A tyrosine, flanked along a β-strand by valine and alanine, marked the site examined on the ComEA family DNA-binding protein from Abiotrophia sp.

The target sequence was: MQEESSISSSRLAEPISSQQSSQPDKIYVDLKGAVKHPGVYALDQGSRVFDLLEMAGGLTEDAAERALNQAQLLVDQQSLYVPTMEEWEAESQGPQANLVGSQDPLVSSPNSGKVNINQADLAQLETLPGIGAKKAQAIIDYRTANGSFHSLEDLGKVKGIGPKMLEKLKDLVIFQ

The 65-residue minibinder began as: SDEERFAYYVWEYARREAGLNISFERFRRYFFRFVRENPEKMPGGYPMPMPYEAMYELIREIRAQ

In silico complex, binder last:
């Protein structure tokens, strides 16, 4: 008698079956940046960015509200960063050439605006400072003939790319 | 329960980001006591916000033991 009651207070229906294994009841979101209370939040499935911001006390005075799609659905384990206006302006000034209209930006991209030299096409290479059509084609020709770039030193072997240009590019490129 | 799953997530976060080195069973007791004793730091209708400021206060209390 006592041994069975000590096993598990299993007065409830047995929690069996696969019904509960594939559906999270709550999602967990990490909120960082220009909000009143950055932190970890649990929300109901189907919650949106504005629900999270309300729980966090709202945006700070310096938040770039226009950088956010507050109607966007949140997903479990999402990390959301809210930029300041200063950060937003700095990021948009460099490539201000008519990219303003697209709000589904590459913000969640792990490359964060860096150009992968080994996989970029001609147009992407031309976005780099000092790299026009001629130099972008030379980069593509070089990697076609000599294989992938592994470092800035390899990129410096391309005609027309010297030490000054490499200094400008070092924070703007990756080699994957 | 949902509350225990959230406590587990916060514990893993605290271990990874703050280097907290205690068992989940000990952490859980501190966590639920903290939430219960500090309702003003756990806003309103959702039972499970953990602002970083509150989380690091909890960590500080645990380390003071």
């Amino acid at each position: 008698m006592q041994e069975e009651s000590s096993i598990s207070s299993s007065r409830l229906a047995e929690p069996i079956s696969s019904q509960q294994s594939s559906q999270p009841d709550k999602i967990y979101v990490d909120l960082k940046g220009a909000v009143k209370h950055p932190g970890v939040y649990a929300l109901d499935q189907g919650s949106r960015v504005f629900d999270l911001l309300e729980m966090a006390g709202g945006l700070t005075e310096d938040a770039a509200e226009r950088a956010l799609n507050q109607a966007q659905l949140l997903v479990d384990q999402q990390s959301l960063y809210v930029p300041t206006m200063e950060e937003w302006e700095a990021e948009s000034q460099g490539p201000q050439a008519n990219l303003v209209g697209s709000q589904d930006p590459l913000v969640s991209s792990p490359n964060s605006g860096k150009v992968n030299i080994n996989q970029a096409d001609l147009a992407q290479l031309e976005t780099l400072p000092g790299i026009g059509a001629k130099k972008a084609q030379a980069i593509i020709d070089y990697r076609t003939a000599n294989g992938s770039f592994h470092s800035l030193e390899d990129l410096g072997k391309v005609k027309g790319i010297g030490p000054k240009m490499l200094e400008k590019l070092k924070d703007l490129v990756i080699f994957q | 329960s949902d509350e225990e799953r959230f406590a587990y997530y916060v514990w893993e976060y605290a271990r990874r980001e703050a280097g907290l080195n205690i068992s989940f069973e000990r952490f859980r007791r501190y966590f639920f006591r903290f939430v219960r004793e500090n309702p003003e730091k756990m806003p309103g209708g959702y039972p499970m916000p953990m602002p970083y400021e509150a989380m690091y206060e909890l960590i500080r209390e645990i380390r003071a033991q």

Each variant was made from the best design so far, called the template. All structures, and every gain, loss or unchanged outcome, were computational estimates rather than measurements.

With the binder swap P51→G, predicted engagement with the target weakened. Neither this variant nor the starting design could be placed reliably on the target, so contacts offered no explanation. Glycine may have loosened the binder strand where proline had restricted it.

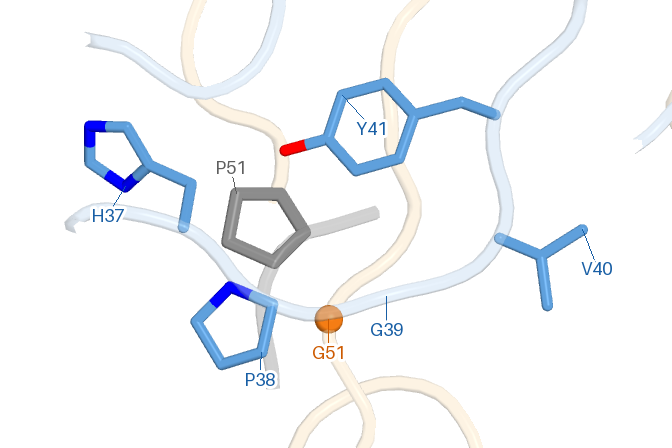
P51→G near target H37, P38, G39, V40 and Y41, with the old side chain in gray, the new one in orange and target residues in blue. Each close-up shows one of several predicted models, with close polar atoms joined by dashes; the description keeps to bonds found in a majority of the models.

For the loop swap Y46→L, the prediction was reduced binding. The binding mode remained uncertain, leaving it unclear why an aliphatic side chain fared worse than the phenol.

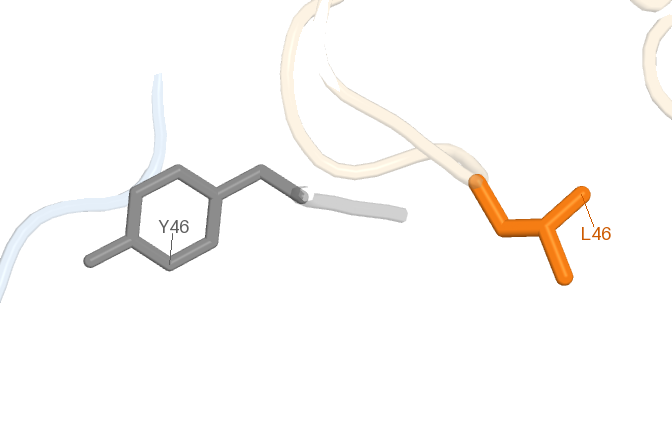
Y46→L, with the old binder laid onto the new pose and no target residue near enough to draw.

M48→K, in the same loop, made the binder's modelled binding worse. A positive charge replaced a flexible hydrophobic side chain, but there was no dependable complex in which to trace the loss.

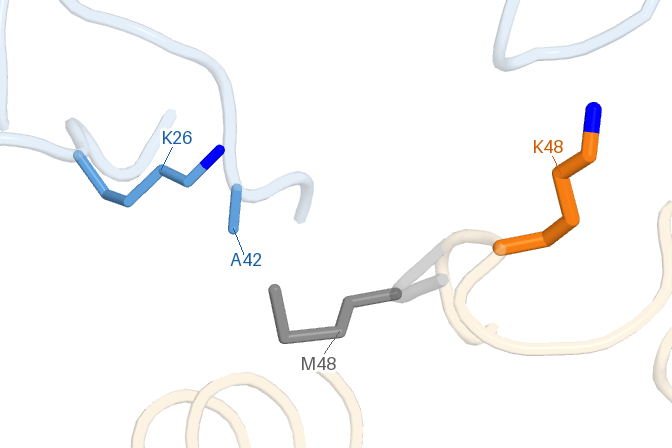
M48→K beside target K26 and A42.

The double swap R5→Q/Y9→F left computed engagement comparable to the template's and was not kept. It removed a charge and a hydroxyl from the first helix without settling how the binder sat on the target.

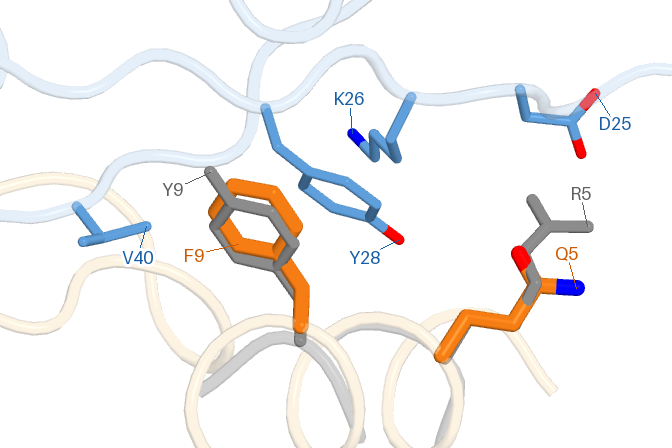
R5→Q/Y9→F with target D25, K26, Y28 and V40.

The binder bearing M48→I was expected to hold the target less well than the template. Hydrophobicity alone therefore seemed insufficient at this loop position. The β-branching of isoleucine may have been unsuitable, although the pose was again too uncertain to tell.

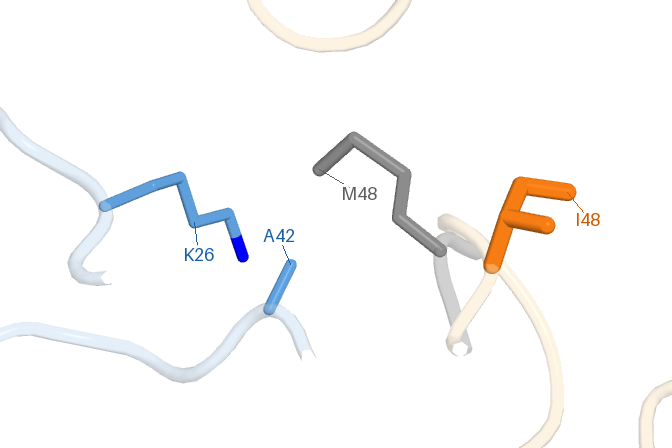
M48→I beside target K26 and A42.

With P49→A, predicted engagement strengthened greatly, and this variant replaced the starting design as the template. A well-defined complex emerged, in which A49 on the binder strand lay against target Y41. Proline lacks an amide hydrogen and constrains the backbone, so its removal plausibly let this segment adopt the shape needed to pair with the target strand.

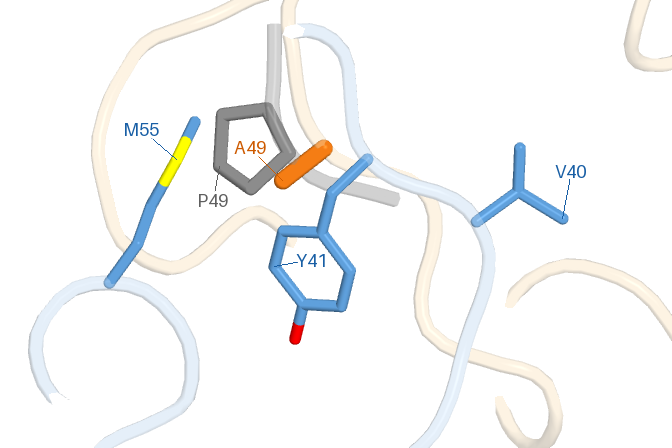
P49→A with target V40, Y41 and M55.

For P51→K, the prediction was sharply reduced binding. In the template, this strand proline had rested against target H37, whereas the lysine variant had no reliable placement. Together with the earlier glycine result, this suggested that the ring supplied useful rigidity and a compact surface for the histidine.

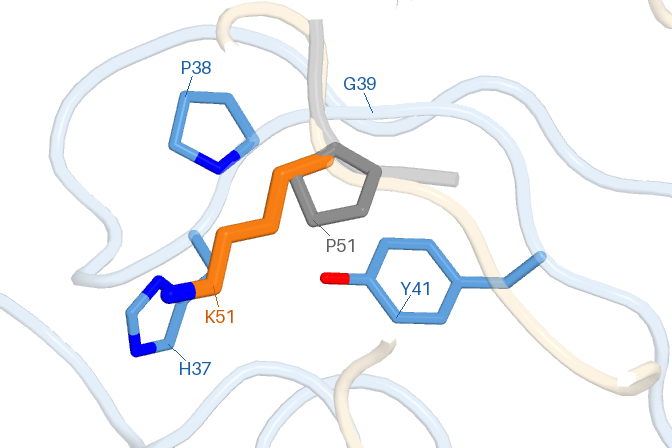
P51→K near target H37, P38, G39 and Y41, with the variant laid onto the earlier design's pose.

Y52→W, in the third helix, made modelled binding far worse. The tyrosine had hydrogen-bonded to target D30, nestled against K32, P38 and G39, and formed a main-chain hydrogen bond with P38. With tryptophan, the complex was no longer well defined. The larger indole probably could not reproduce both the fit and the polar contact of the phenol.

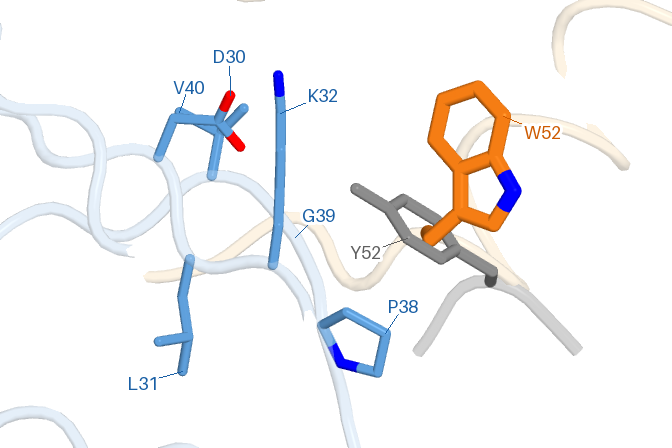
Y52→W among target D30, L31, K32, P38, G39 and V40.

Y46→N improved computed engagement relative to the template and was carried forward. The loop tyrosine had made no consistent contact with the target, and the asparagine only grazed target M55, so contacts explained little of the gain. Since leucine had fared worse here in the starting design, a small polar residue suited to turns may have favored the loop's conformation.

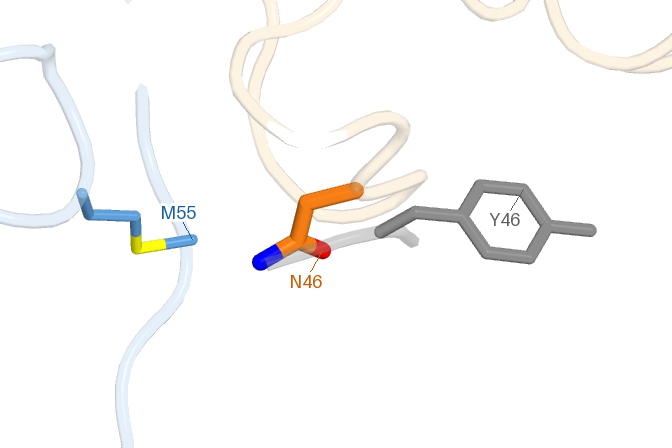
Y46→N near target M55.

The binder bearing F6→W/M48→F was expected to hold the target better than the template, and both swaps were kept. In the first helix, W6 covered the same target residues as the phenylalanine had: Y28, V40, Y41 and A42. In the loop, F48 retained methionine's packing against target K26 and A42 and its backbone hydrogen bond with A42. Larger aromatic surfaces may have filled these sites more fully, but neither swap was tested alone, so neither could be given the credit.

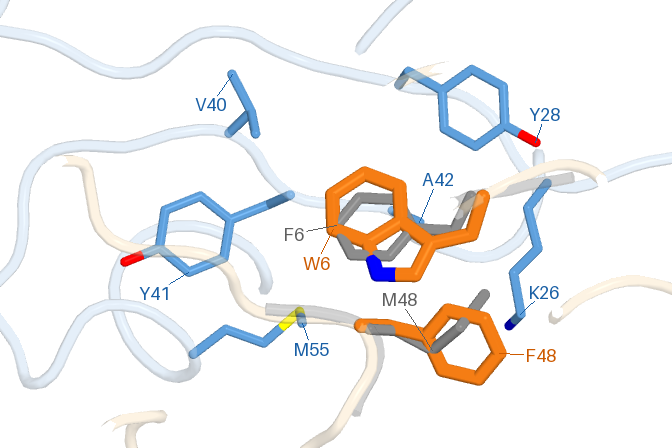
F6→W/M48→F with target K26, Y28, V40, Y41, A42 and M55, the old binder laid onto the new pose.

With D2→Y, predicted engagement held steady, and the template was unchanged. The aspartate, early in the first helix, had touched target K26 and sat near the like charge of target D25. Tyrosine removed that charge pairing, kept the K26 contact and hydrogen-bonded to the backbone of target P24. These apparent advantages may have counted for little at a solvent-exposed edge.

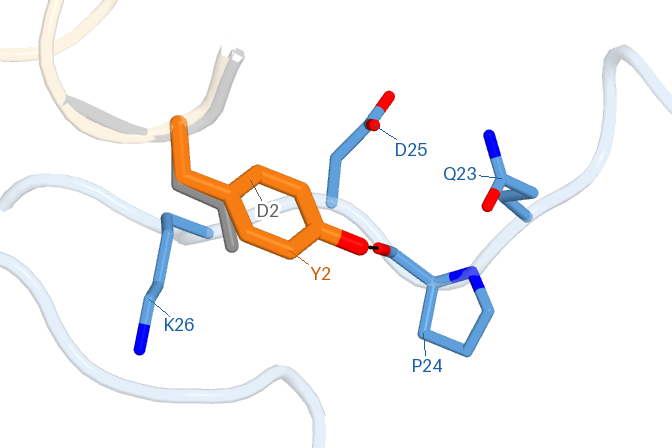
D2→Y with target Q23, P24, D25 and K26, the old binder laid onto the new pose.

For the strand swap A49→L, the prediction was a large loss of binding. Leucine still met target Y41 and also reached target M55, but the binder shifted and its Y52 lost a hydrogen bond to target K32. The added bulk probably displaced the paired strand. Of the residues tried here, only alanine combined a small side chain with an ordinary backbone amide.

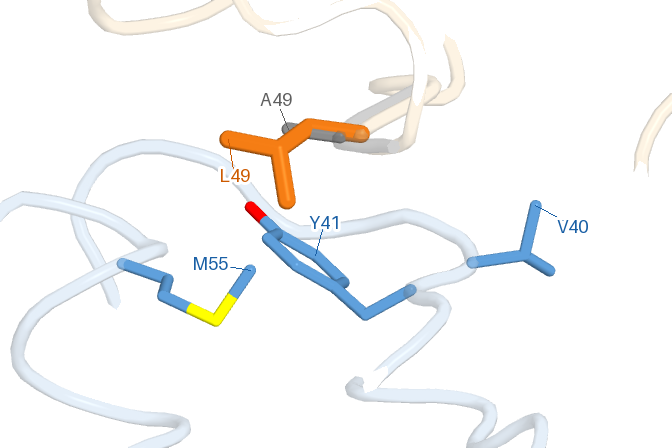
A49→L with target V40, Y41 and M55.

Y9→F/Y13→E, both in the first helix, made modelled binding worse. F9 preserved the tyrosine's contacts with target Y28 and V40. E13 still touched V40 but lost the hydrogen bond and packing that Y13 had made with target D30, and binder M55 lost contact with target V40. Placing a carboxylate near D30 was a plausible cause, particularly as Y9→F had been part of a neutral pair earlier. That comparison involved a different template, however, and did not isolate either swap.

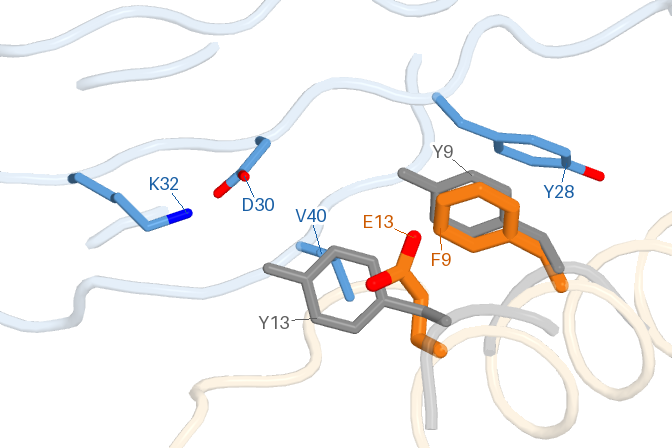
Y9→F/Y13→E with target Y28, D30, K32 and V40.

F48→H left computed engagement comparable to the template's and was not adopted. Histidine kept the loop's backbone hydrogen bond and packing with target A42, but neither it nor binder D2 now rested on target K26. Elsewhere, binder Y13 gained a hydrogen bond to target K32, and binder Y52 gained one to the backbone of target L31. These gains and losses may have roughly cancelled.

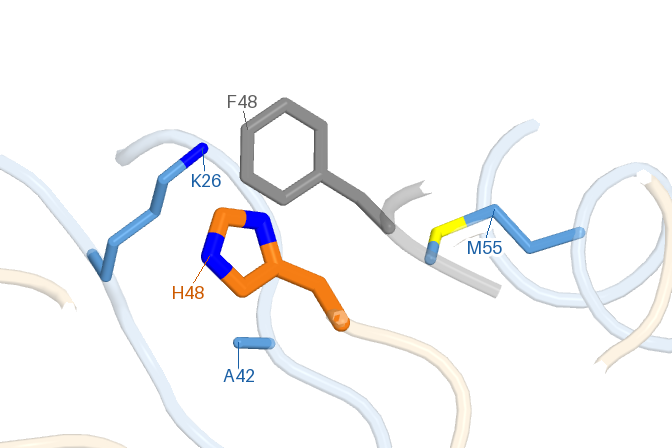
F48→H with target K26, A42 and M55.

The binder bearing M50→Y was expected to hold the target far less well than the template. The strand's backbone hydrogen bond with target V40 survived, but methionine's packing against that valine was lost. A rigid ring apparently could not settle where the flexible side chain had, and backbone pairing alone did not seem to compensate.

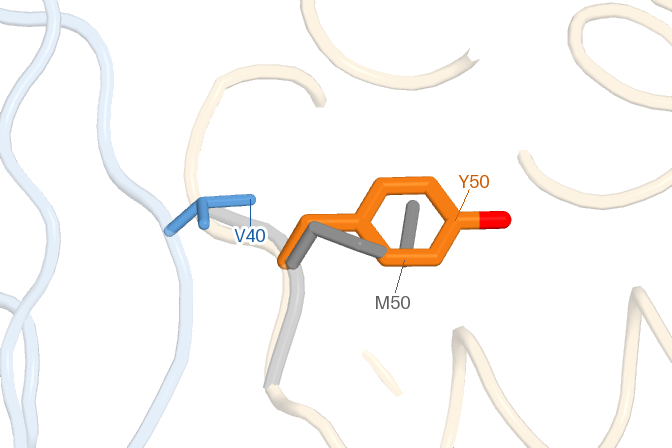
M50→Y beside target V40, with the old binder laid onto the new pose.

The best design overall carried F6→W/Y46→N/M48→F/P49→A. It had a confidently modelled interface and was predicted to bind far better than the starting design.

Its sequence was: SDEERWAYYVWEYARREAGLNISFERFRRYFFRFVRENPEKMPGGNPFAMPYEAMYELIREIRAQ

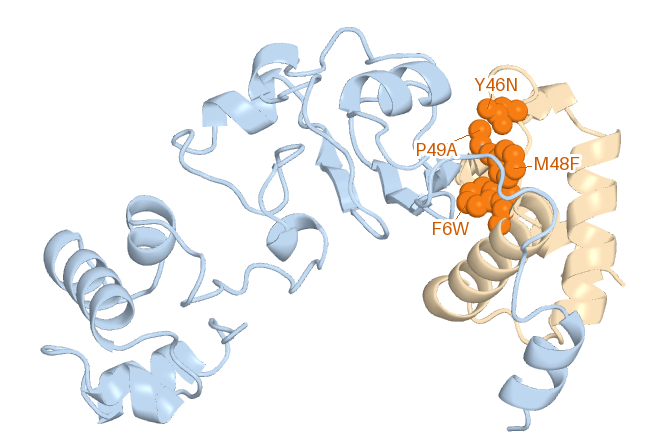
The whole final complex, with the target in pale blue, the binder in pale orange and side chains that differ from the start as orange spheres.

Taken together, the predictions favored a binder that paired its backbone along the target, with binder residues 48, 50 and 52 hydrogen-bonded to target A42, V40 and P38, respectively. This segment did best with a small alanine at 49 against target Y41, a flexible methionine at 50 against V40, proline at 51 against H37, and tyrosine at 52 bonding to D30 and K32. In the preceding binder loop, asparagine was preferred at 46, and phenylalanine and histidine served about equally at 48.

Target V40 formed the hydrophobic center, surrounded by binder W6, Y9, Y13, M50 and M55. The favored first helix thus presented an aromatic face, with Y13 also hydrogen-bonding to target D30. At the edge, binder R5 formed a salt bridge with target D25 whose value was not tested separately, and position 2 accepted either aspartate or tyrosine. The predictions most strongly disfavored proline or leucine at binder position 49, tyrosine at 50, lysine at 51 and tryptophan at 52. Less certain evidence argued against an acidic residue at 13, leucine at 46, lysine or isoleucine at 48, and glycine at 51.